# Substitutions in a nanobody against an SIS domain-containing protein

The target is an SIS domain-containing protein from Candidatus Coproplasma.

Target sequence: MENKSKAESYIGFCLRARKITLGTGAVDCLKRGVCLIIVCSTGSQNCFSLAQKFARRHSCPLMVCHCGLGRAVNKPGCKIAAVTDFQLAKAIVGAADENFELYAGGIN

Starting nanobody, numbered sequentially: QVQLVESGGGLVRTGGSLRLSCAASGSNSSILQAKWYRQAPGLQREWIATIYNTGKNRYASSVEGRFTGSRENEETVYLYLNNLEPEDTAVYYCEVIAESTFESYWGQGTQVTVSS

The two are predicted to dock like this:
């Protein structure tokens, strides 16, 4: 049985604390306070491009979830999420691993 | 301020091996994640490896099985290049995301030249 990554555990805390916004449309509506964008590796190229746009817009890191974002956030089909708490975003980024791969922020 | 230095490049014959090094220095220079890229003359920069704190790495299909990344310590990662071919000739770059800043830093690059 594989252990959950630390990043997934912190995402769970974001869910309980209501510091994470799920879904492309909802994330697109956010104006400020976005500290990390997470995109699912199973998303389309358009989905990935949109996540990069969101990360660039908010000048925050981008993270790719390779272990199924919908499962990690307990919302099947979720391809994009935004973390809206700085300390939790730092914790998630600091826990980057092969299942949650970090990309530098909106640079590019 | 984090500073990043790649080293270990050089001239080797086809089938040879090299070890590239990427070392971060400066205050609070611990590496959170490192990526290796290469750029051959006239081509776009190509991602080749990502090295995580966990020790489980990802590789581009063009180098998988031949190149191996490892983490020496909090400030240094390696890329072992094995079974080199002339097509591997390129400048190799390391991009590091520093734990303290969550920003990326790039080294100057190290030249690898593979002769027949």
């Amino acid at each position: 049985m594989e252990n959950k990554s630390k990043a997934e555990s912190y995402i769970g805390f974001c869910l309980r604390a209501r510091k994470i916004t799920l879904g492309t449309g909802a994330v697109d509506c956010l104006k400020r306070g976005v500290c990390l964008i997470i995109v699912c590796s199973t998303g389309s190229q358009n989905c990935f491009s949109l996540a990069q746009k969101f990360a660039r817009r908010h000048s925050c890191p981008l993270m790719v979830c390779h272990c199924g974002l919908g499962r990690a956030v307990n919302k099947p089909g979720c391809k994009i999420a935004a973390v809206t708490d700085f300390q939790l975003a730092k914790a998630i980024v600091g826990a980057a691993d092969e299942n949650f791969e970090l990309y530098a922020g909106g640079i590019n | 301020q984090v500073q990043l230095v790649e080293s270990g490049g050089g001239l080797v014959r086809t089938g040879g091996s090299l070890r590239l090094s990427c070392a971060a220095s400066g205050s609070n220079s611990s590496i959170l994640q490192a990526k290796w890229y290469r750029q051959a003359p006239g081509l776009q920069r190509e991602w080749i490896a990502t090295i995580y704190n966990t020790g489980k790495n990802r590789y581009a299909s063009s180098v998988e099985g031949r190149f191996t990344g490892s983490r020496e310590n909090e400030e240094t990662v390696y890329l072992y290049l094995n079974n080199l071919e002339p097509e591997d000739t390129a400048v190799y770059y390391c991009e590091v995301i520093a734990e303290s800043t969550f920003e990326s830093y790039w080294g100057q690059g190290t030249q690898v030249t593979v002769s027949s």

None of these binders was made or assayed, so all structures and outcomes are predictions.

## L32T/F102D

Binder Leu32 in CDR1 packed against target Val93 and Gly94, and binder Phe102 in CDR3 against target Lys90 and Val93. The mutant ranked lower than the starting design, the first reference, and could not be placed reliably. Smaller, polar residues probably covered this helical patch poorly.

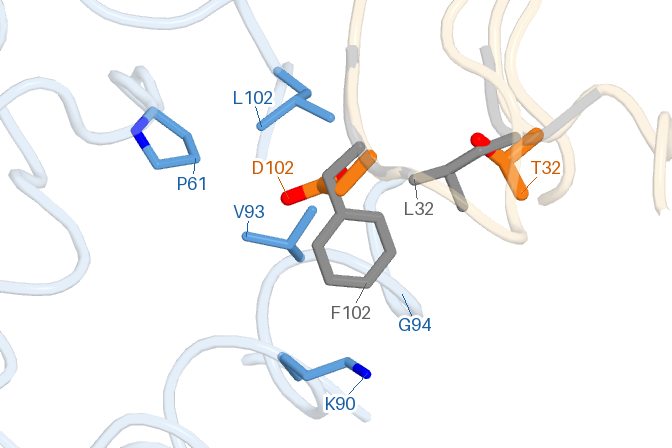
L32T/F102D overlaid on the reference pose near target Lys90, Val93 and Gly94, with old side chains gray, new ones orange and target residues blue. The close-ups each come from a single predicted structure, whose polar contacts are dashed; some don't hold up in repeat predictions, and the text doesn't count them.

## Q33I/F102Y

Binder Gln33 packed against target Leu102 and hydrogen-bonded to its backbone, while binder Phe102 touched target Lys90 and Val93. The calculation disfavored the pair, leaving the binding mode uncertain. Isoleucine's side chain cannot hydrogen-bond, but either substitution could have been responsible.

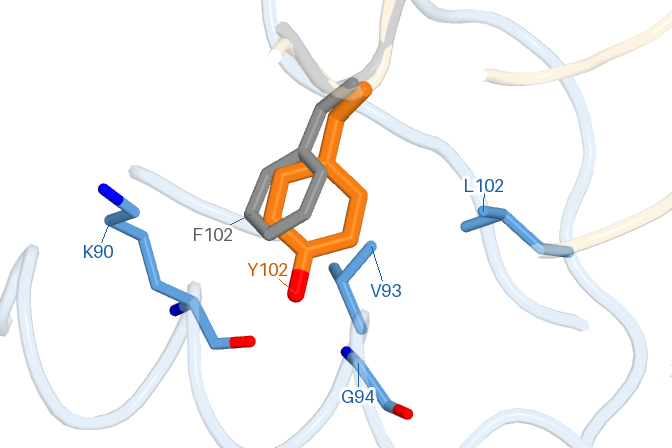
F102Y overlaid on the reference pose near target Lys90 and Val93.

## Y52L/S104K

Binder Tyr52 in CDR2 lay against target Asp97, Glu98 and Glu101, hydrogen-bonding to the last; binder Ser104 grazed target Ala104. This mutant came out behind, with no dependable pose. Losing the broad ring may have mattered, though the lysine's effect was not separated.

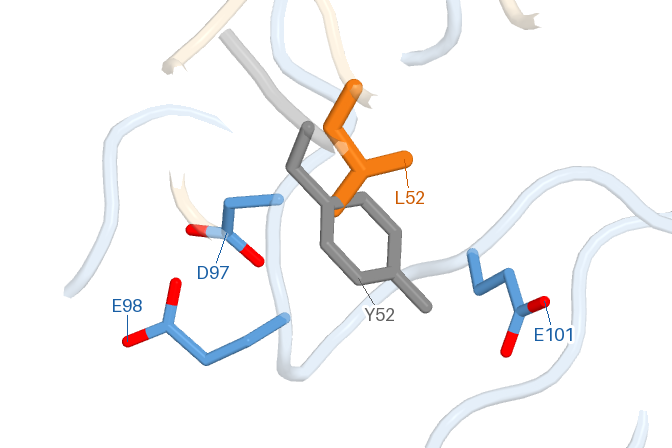
Y52L beside target Asp97, Glu98 and Glu101.

## N57V

Binder Asn57 had no persistent target contact. The ranking hardly moved, and the reference was retained. Valine also stayed off the target, and gains elsewhere, including a hydrogen bond from binder Asn53 to the target's Gly94 backbone, brought no predicted advantage.

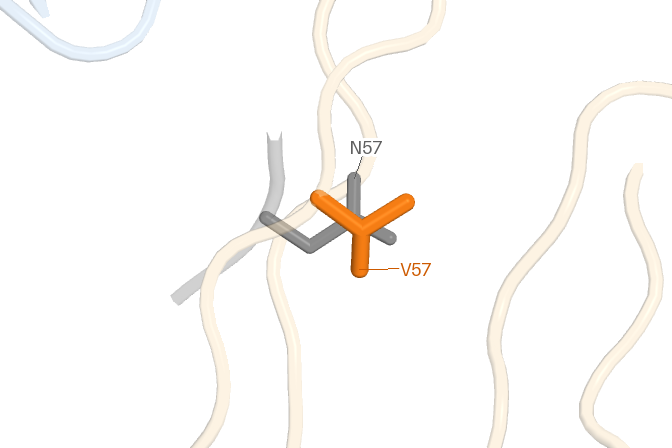
N57V, with no target residue near enough to draw.

## F102Y

Binder Phe102, which rested on target Lys90 and Val93, was now changed alone. The modelled interface improved, and the mutant became the reference. Tyrosine packed against target Pro61 instead, and binder Leu32 reached target Leu102. A ring with a polar tip may suit this position, and Q33I now looked the likelier liability in the earlier pair.

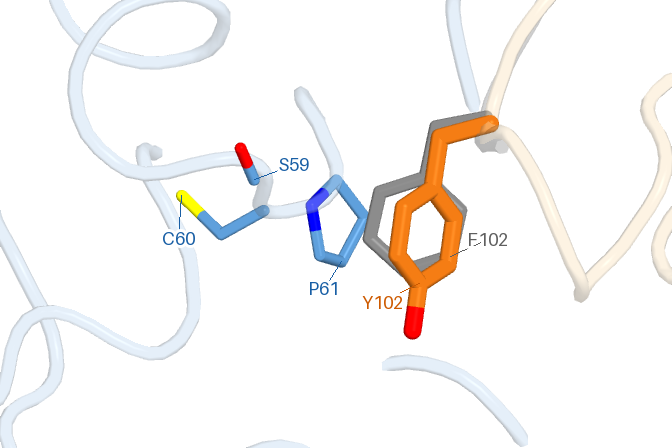
F102Y near target Ser59, Cys60 and Pro61, with the old binder overlaid on the new pose.

## Y52R/N53Y/Y102W

In the reference, binder Tyr52 covered target Ala96, Asp97 and Glu98, binder Asn53 brushed target Gly94, and binder Tyr102 met target Pro61. The mutant ranked far lower, and its placement was unresolved. Arginine might have complemented the acidic loop, but any benefit was perhaps outweighed by crowding from the bulkier side chains.

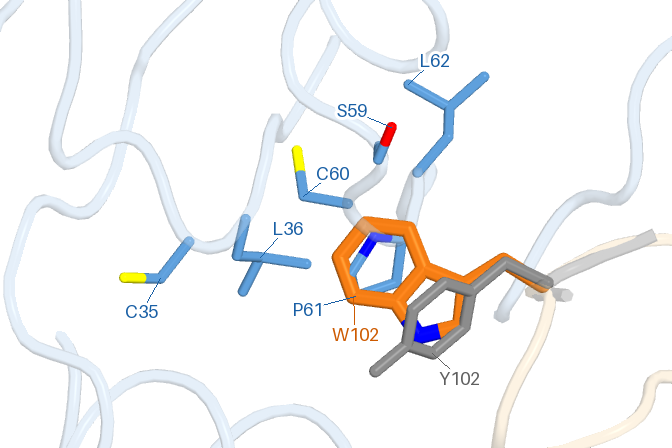
Y102W overlaid on the reference pose near target Cys60, Pro61 and Leu62.

## L32F

Binder Leu32 sat against target Val93 and Leu102. Phenylalanine was strongly disfavored by the calculation and yielded no trustworthy complex. Since both residues are hydrophobic, the likely problem was fitting a larger, rigid ring between the target's helix and strand.

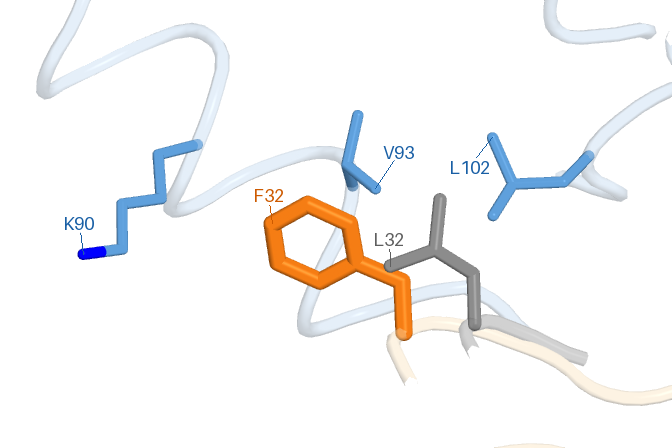
L32F beside target Lys90, Val93 and Leu102.

## I97L

Binder Ile97 in CDR3 packed along target Leu102, Tyr103 and Ala104. The leucine mutant fell behind in the prediction, without a well-defined pose. These residues are isomers, so isoleucine's branch near the backbone may have fitted the target better or steadied the binder's own strand.

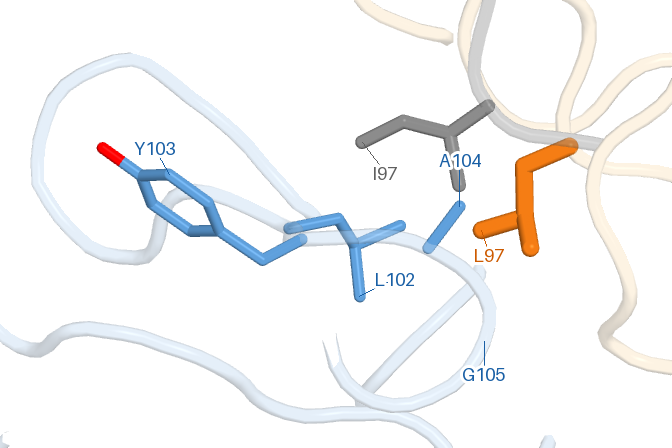
I97L beside target Leu102, Tyr103 and Ala104.

## Q33E/K35P/Y52W

Binder Gln33 hydrogen-bonded to the backbone of target Leu102, binder Lys35 formed a salt bridge with target Glu101, and binder Tyr52 covered target Ala96 to Glu98. The modelled interface deteriorated sharply, and no convincing arrangement emerged. Adding a negative charge and removing a positive one probably suited this acidic surface badly. Proline may also have distorted the binder's strand.

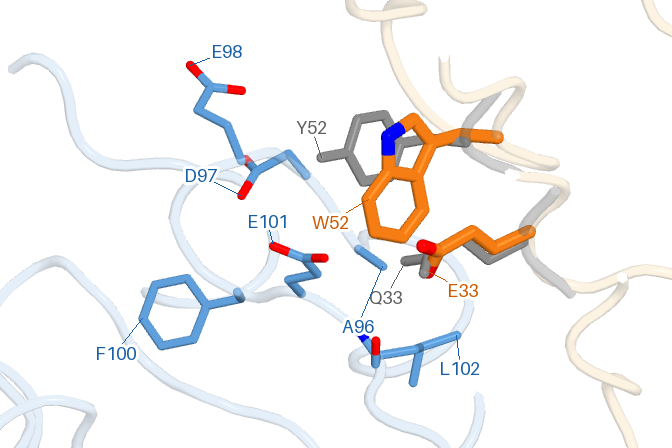
Y52W and Q33E overlaid on the reference pose near target Asp97, Glu98, Glu101 and Leu102.

## L32W/Y52I/R58H

Binder Leu32 touched target Val93 and Leu102, while binder Tyr52 lay on target Ala96 to Glu98 and binder Arg58 on target Glu98. The combination came out far behind and could not be docked with confidence. Tryptophan plausibly repeated the crowding suspected for L32F, although the lost ring and positive charge may have contributed.

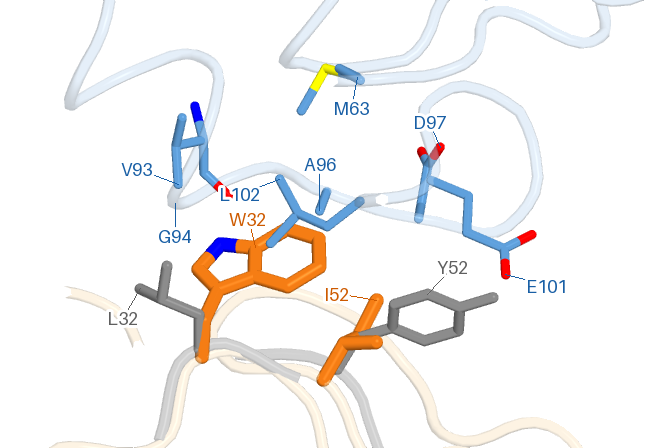
L32W and Y52I overlaid on the reference pose near target Val93, Asp97, Glu101 and Leu102.

## Y52F/E103G

Binder Tyr52 packed against target Ala96 to Glu98, whereas binder Glu103 had no stable contact. This mutant ranked far higher and became the reference.

Binder Phe52 lay against target Asp97, Glu98 and Glu101, and binder Gly103 just reached target Ile107. Binder Thr50 gained packing and a hydrogen bond with target Glu101, and binder Thr54 met target Asp97. Binder Tyr102 left target Pro61 for Lys90 and Val93. Dropping the hydroxyl may have let the ring settle, and dropping the glutamate may have eased repulsion, but neither change was tried alone.

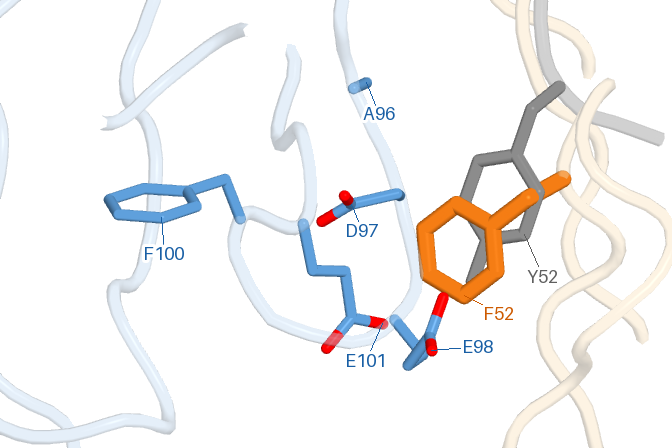
Y52F beside target Asp97, Glu98 and Glu101.

## R58K/Y102T/S104Y

Binder Arg58 packed against target His66 and Glu98 and hydrogen-bonded to the latter's backbone. Binder Tyr102 touched target Lys90 and Val93, and binder Ser104 made a backbone hydrogen bond to target Asn108. The calculation disfavored the mutant.

Binder Lys58 kept the Glu98 contacts, hydrogen-bonded to target His66 and formed a salt bridge with target Glu101, but binder Thr50 lost that glutamate. Binder Thr102 touched target Pro61, and binder Tyr104 target Ala104. The new interactions apparently did not repay those surrendered.

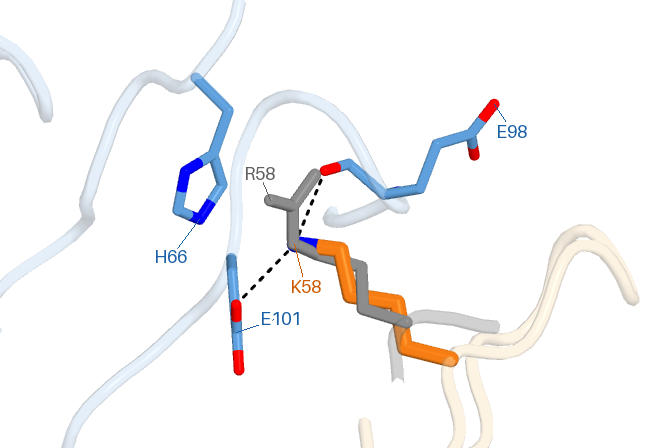
R58K beside target His66, Glu98 and Glu101.

## K56G

Binder Lys56 in CDR2 rested against target Glu98. With glycine there, the modelled interface deteriorated markedly. Gly56 hardly reached Glu98, binder Leu32 lost target Leu102, and binder Thr54 traded packing on target Asp97 for a hydrogen bond to the target's Ala96 backbone. Binder Phe52 gained target Ala96, and binder Glu99 formed a salt bridge with target Lys90. In this background, losing the lysine may have unsettled the fit.

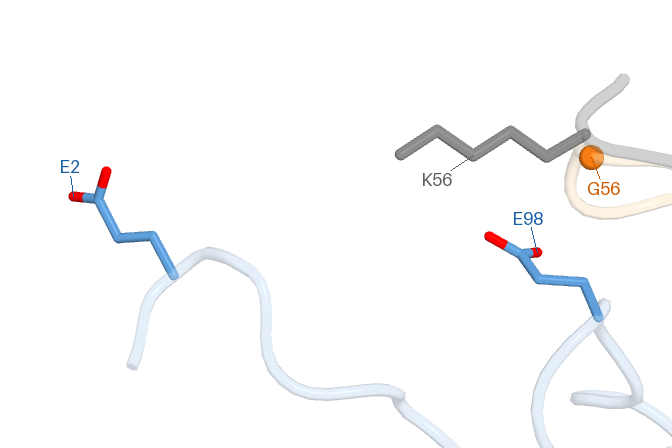
K56G near target Glu2 and Glu98.

## N28D/K56G/A98S

Binder Lys56, on target Glu98, was replaced again, together with binder Asn28 and Ala98, neither of which held a target contact. The mutant came out ahead in the prediction, and all three substitutions entered the reference.

Binder Asp28 and Ser98 stayed off the target, Gly56 only grazed target Glu98, and binder Phe52 gained target Ala96. These contacts did not explain the reversal. One or both added substitutions may have acted through loop conformation; evidently the lysine was not indispensable.

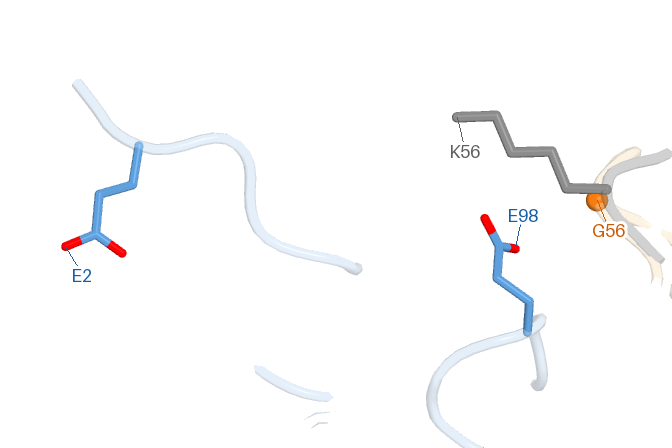
K56G near target Glu2 and Glu98.

## F52M

Binder Phe52 spanned target Ala96, Asp97, Glu98 and Glu101. Methionine ranked much lower, retaining only Asp97 and Glu101. Binder Leu32 lost target Gly94 and binder Tyr102 lost target Lys90, although binder Lys35 gained a hydrogen bond to the target's Leu102 backbone. A flexible chain apparently could not replace the flat ring.

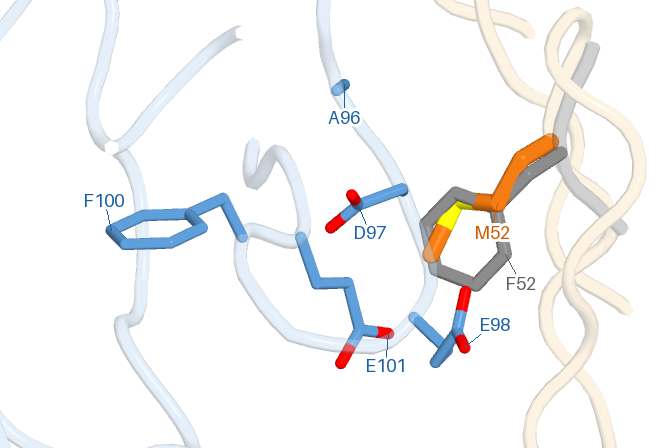
F52M beside target Ala96, Asp97, Glu98 and Glu101.

## E99A

Binder Glu99 in CDR3 made no lasting target contact. The prediction was essentially unchanged, so the reference stood. Alanine likewise stayed clear, while binder Lys35 exchanged packing on target Tyr103 for a hydrogen bond to the target's Leu102 backbone.

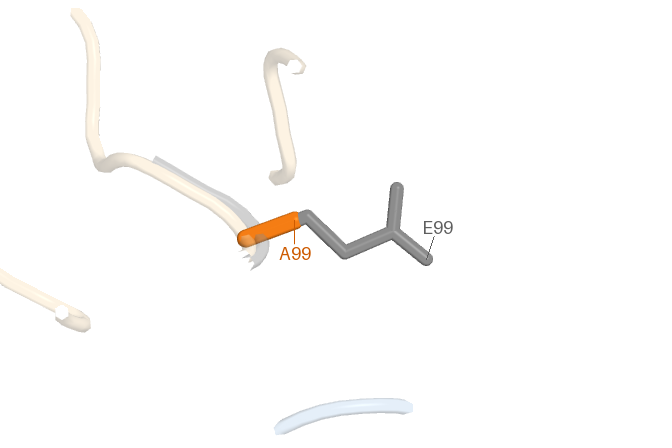
E99A, with no target residue within drawing range.

## The final design and what the target favors

The best design carried N28D/Y52F/K56G/A98S/F102Y/E103G. It ranked far higher than the start, with moderate confidence in its predicted interface.

Final sequence: QVQLVESGGGLVRTGGSLRLSCAASGSDSSILQAKWYRQAPGLQREWIATIFNTGGNRYASSVEGRFTGSRENEETVYLYLNNLEPEDTAVYYCEVISESTYGSYWGQGTQVTVSS

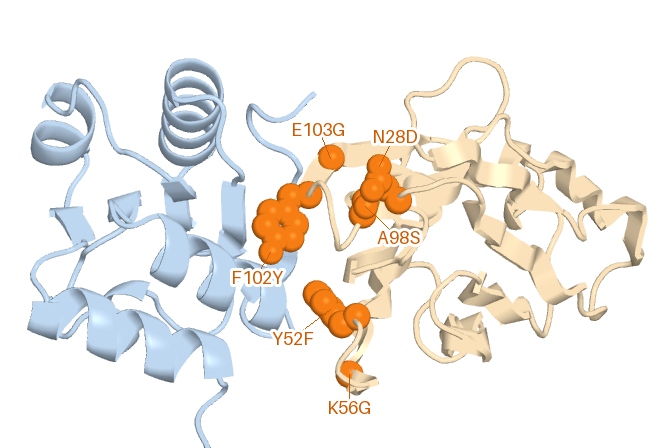
The final complex, with the target pale blue, the binder pale orange and substituted side chains as orange spheres.

Against the target's Lys90 to Gly94 helix and its strand around Leu102, the predictions favored closely fitted packing: leucine at binder position 32, isoleucine at 97 and tyrosine at 102. Against the acidic stretch from target Ala96 to Glu101, they favored a flat ring at binder position 52, with phenylalanine in the best design.

Polar contacts completed the modelled interface, though none was probed by a single substitution. Binder Gln33 hydrogen-bonded to the target's Leu102 backbone, and binder Ser104 made a backbone hydrogen bond to target Asn108. Binder Lys35, Thr50 and Arg58 converged on target Glu101, with the arginine also holding target His66 and Glu98.

The calculations argued against aromatic bulk at binder position 32, leucine at 97, methionine at 52, and K56G without its accompanying substitutions. More tentatively, they favored keeping the positive charges facing target Glu101 and avoiding added negative charge nearby.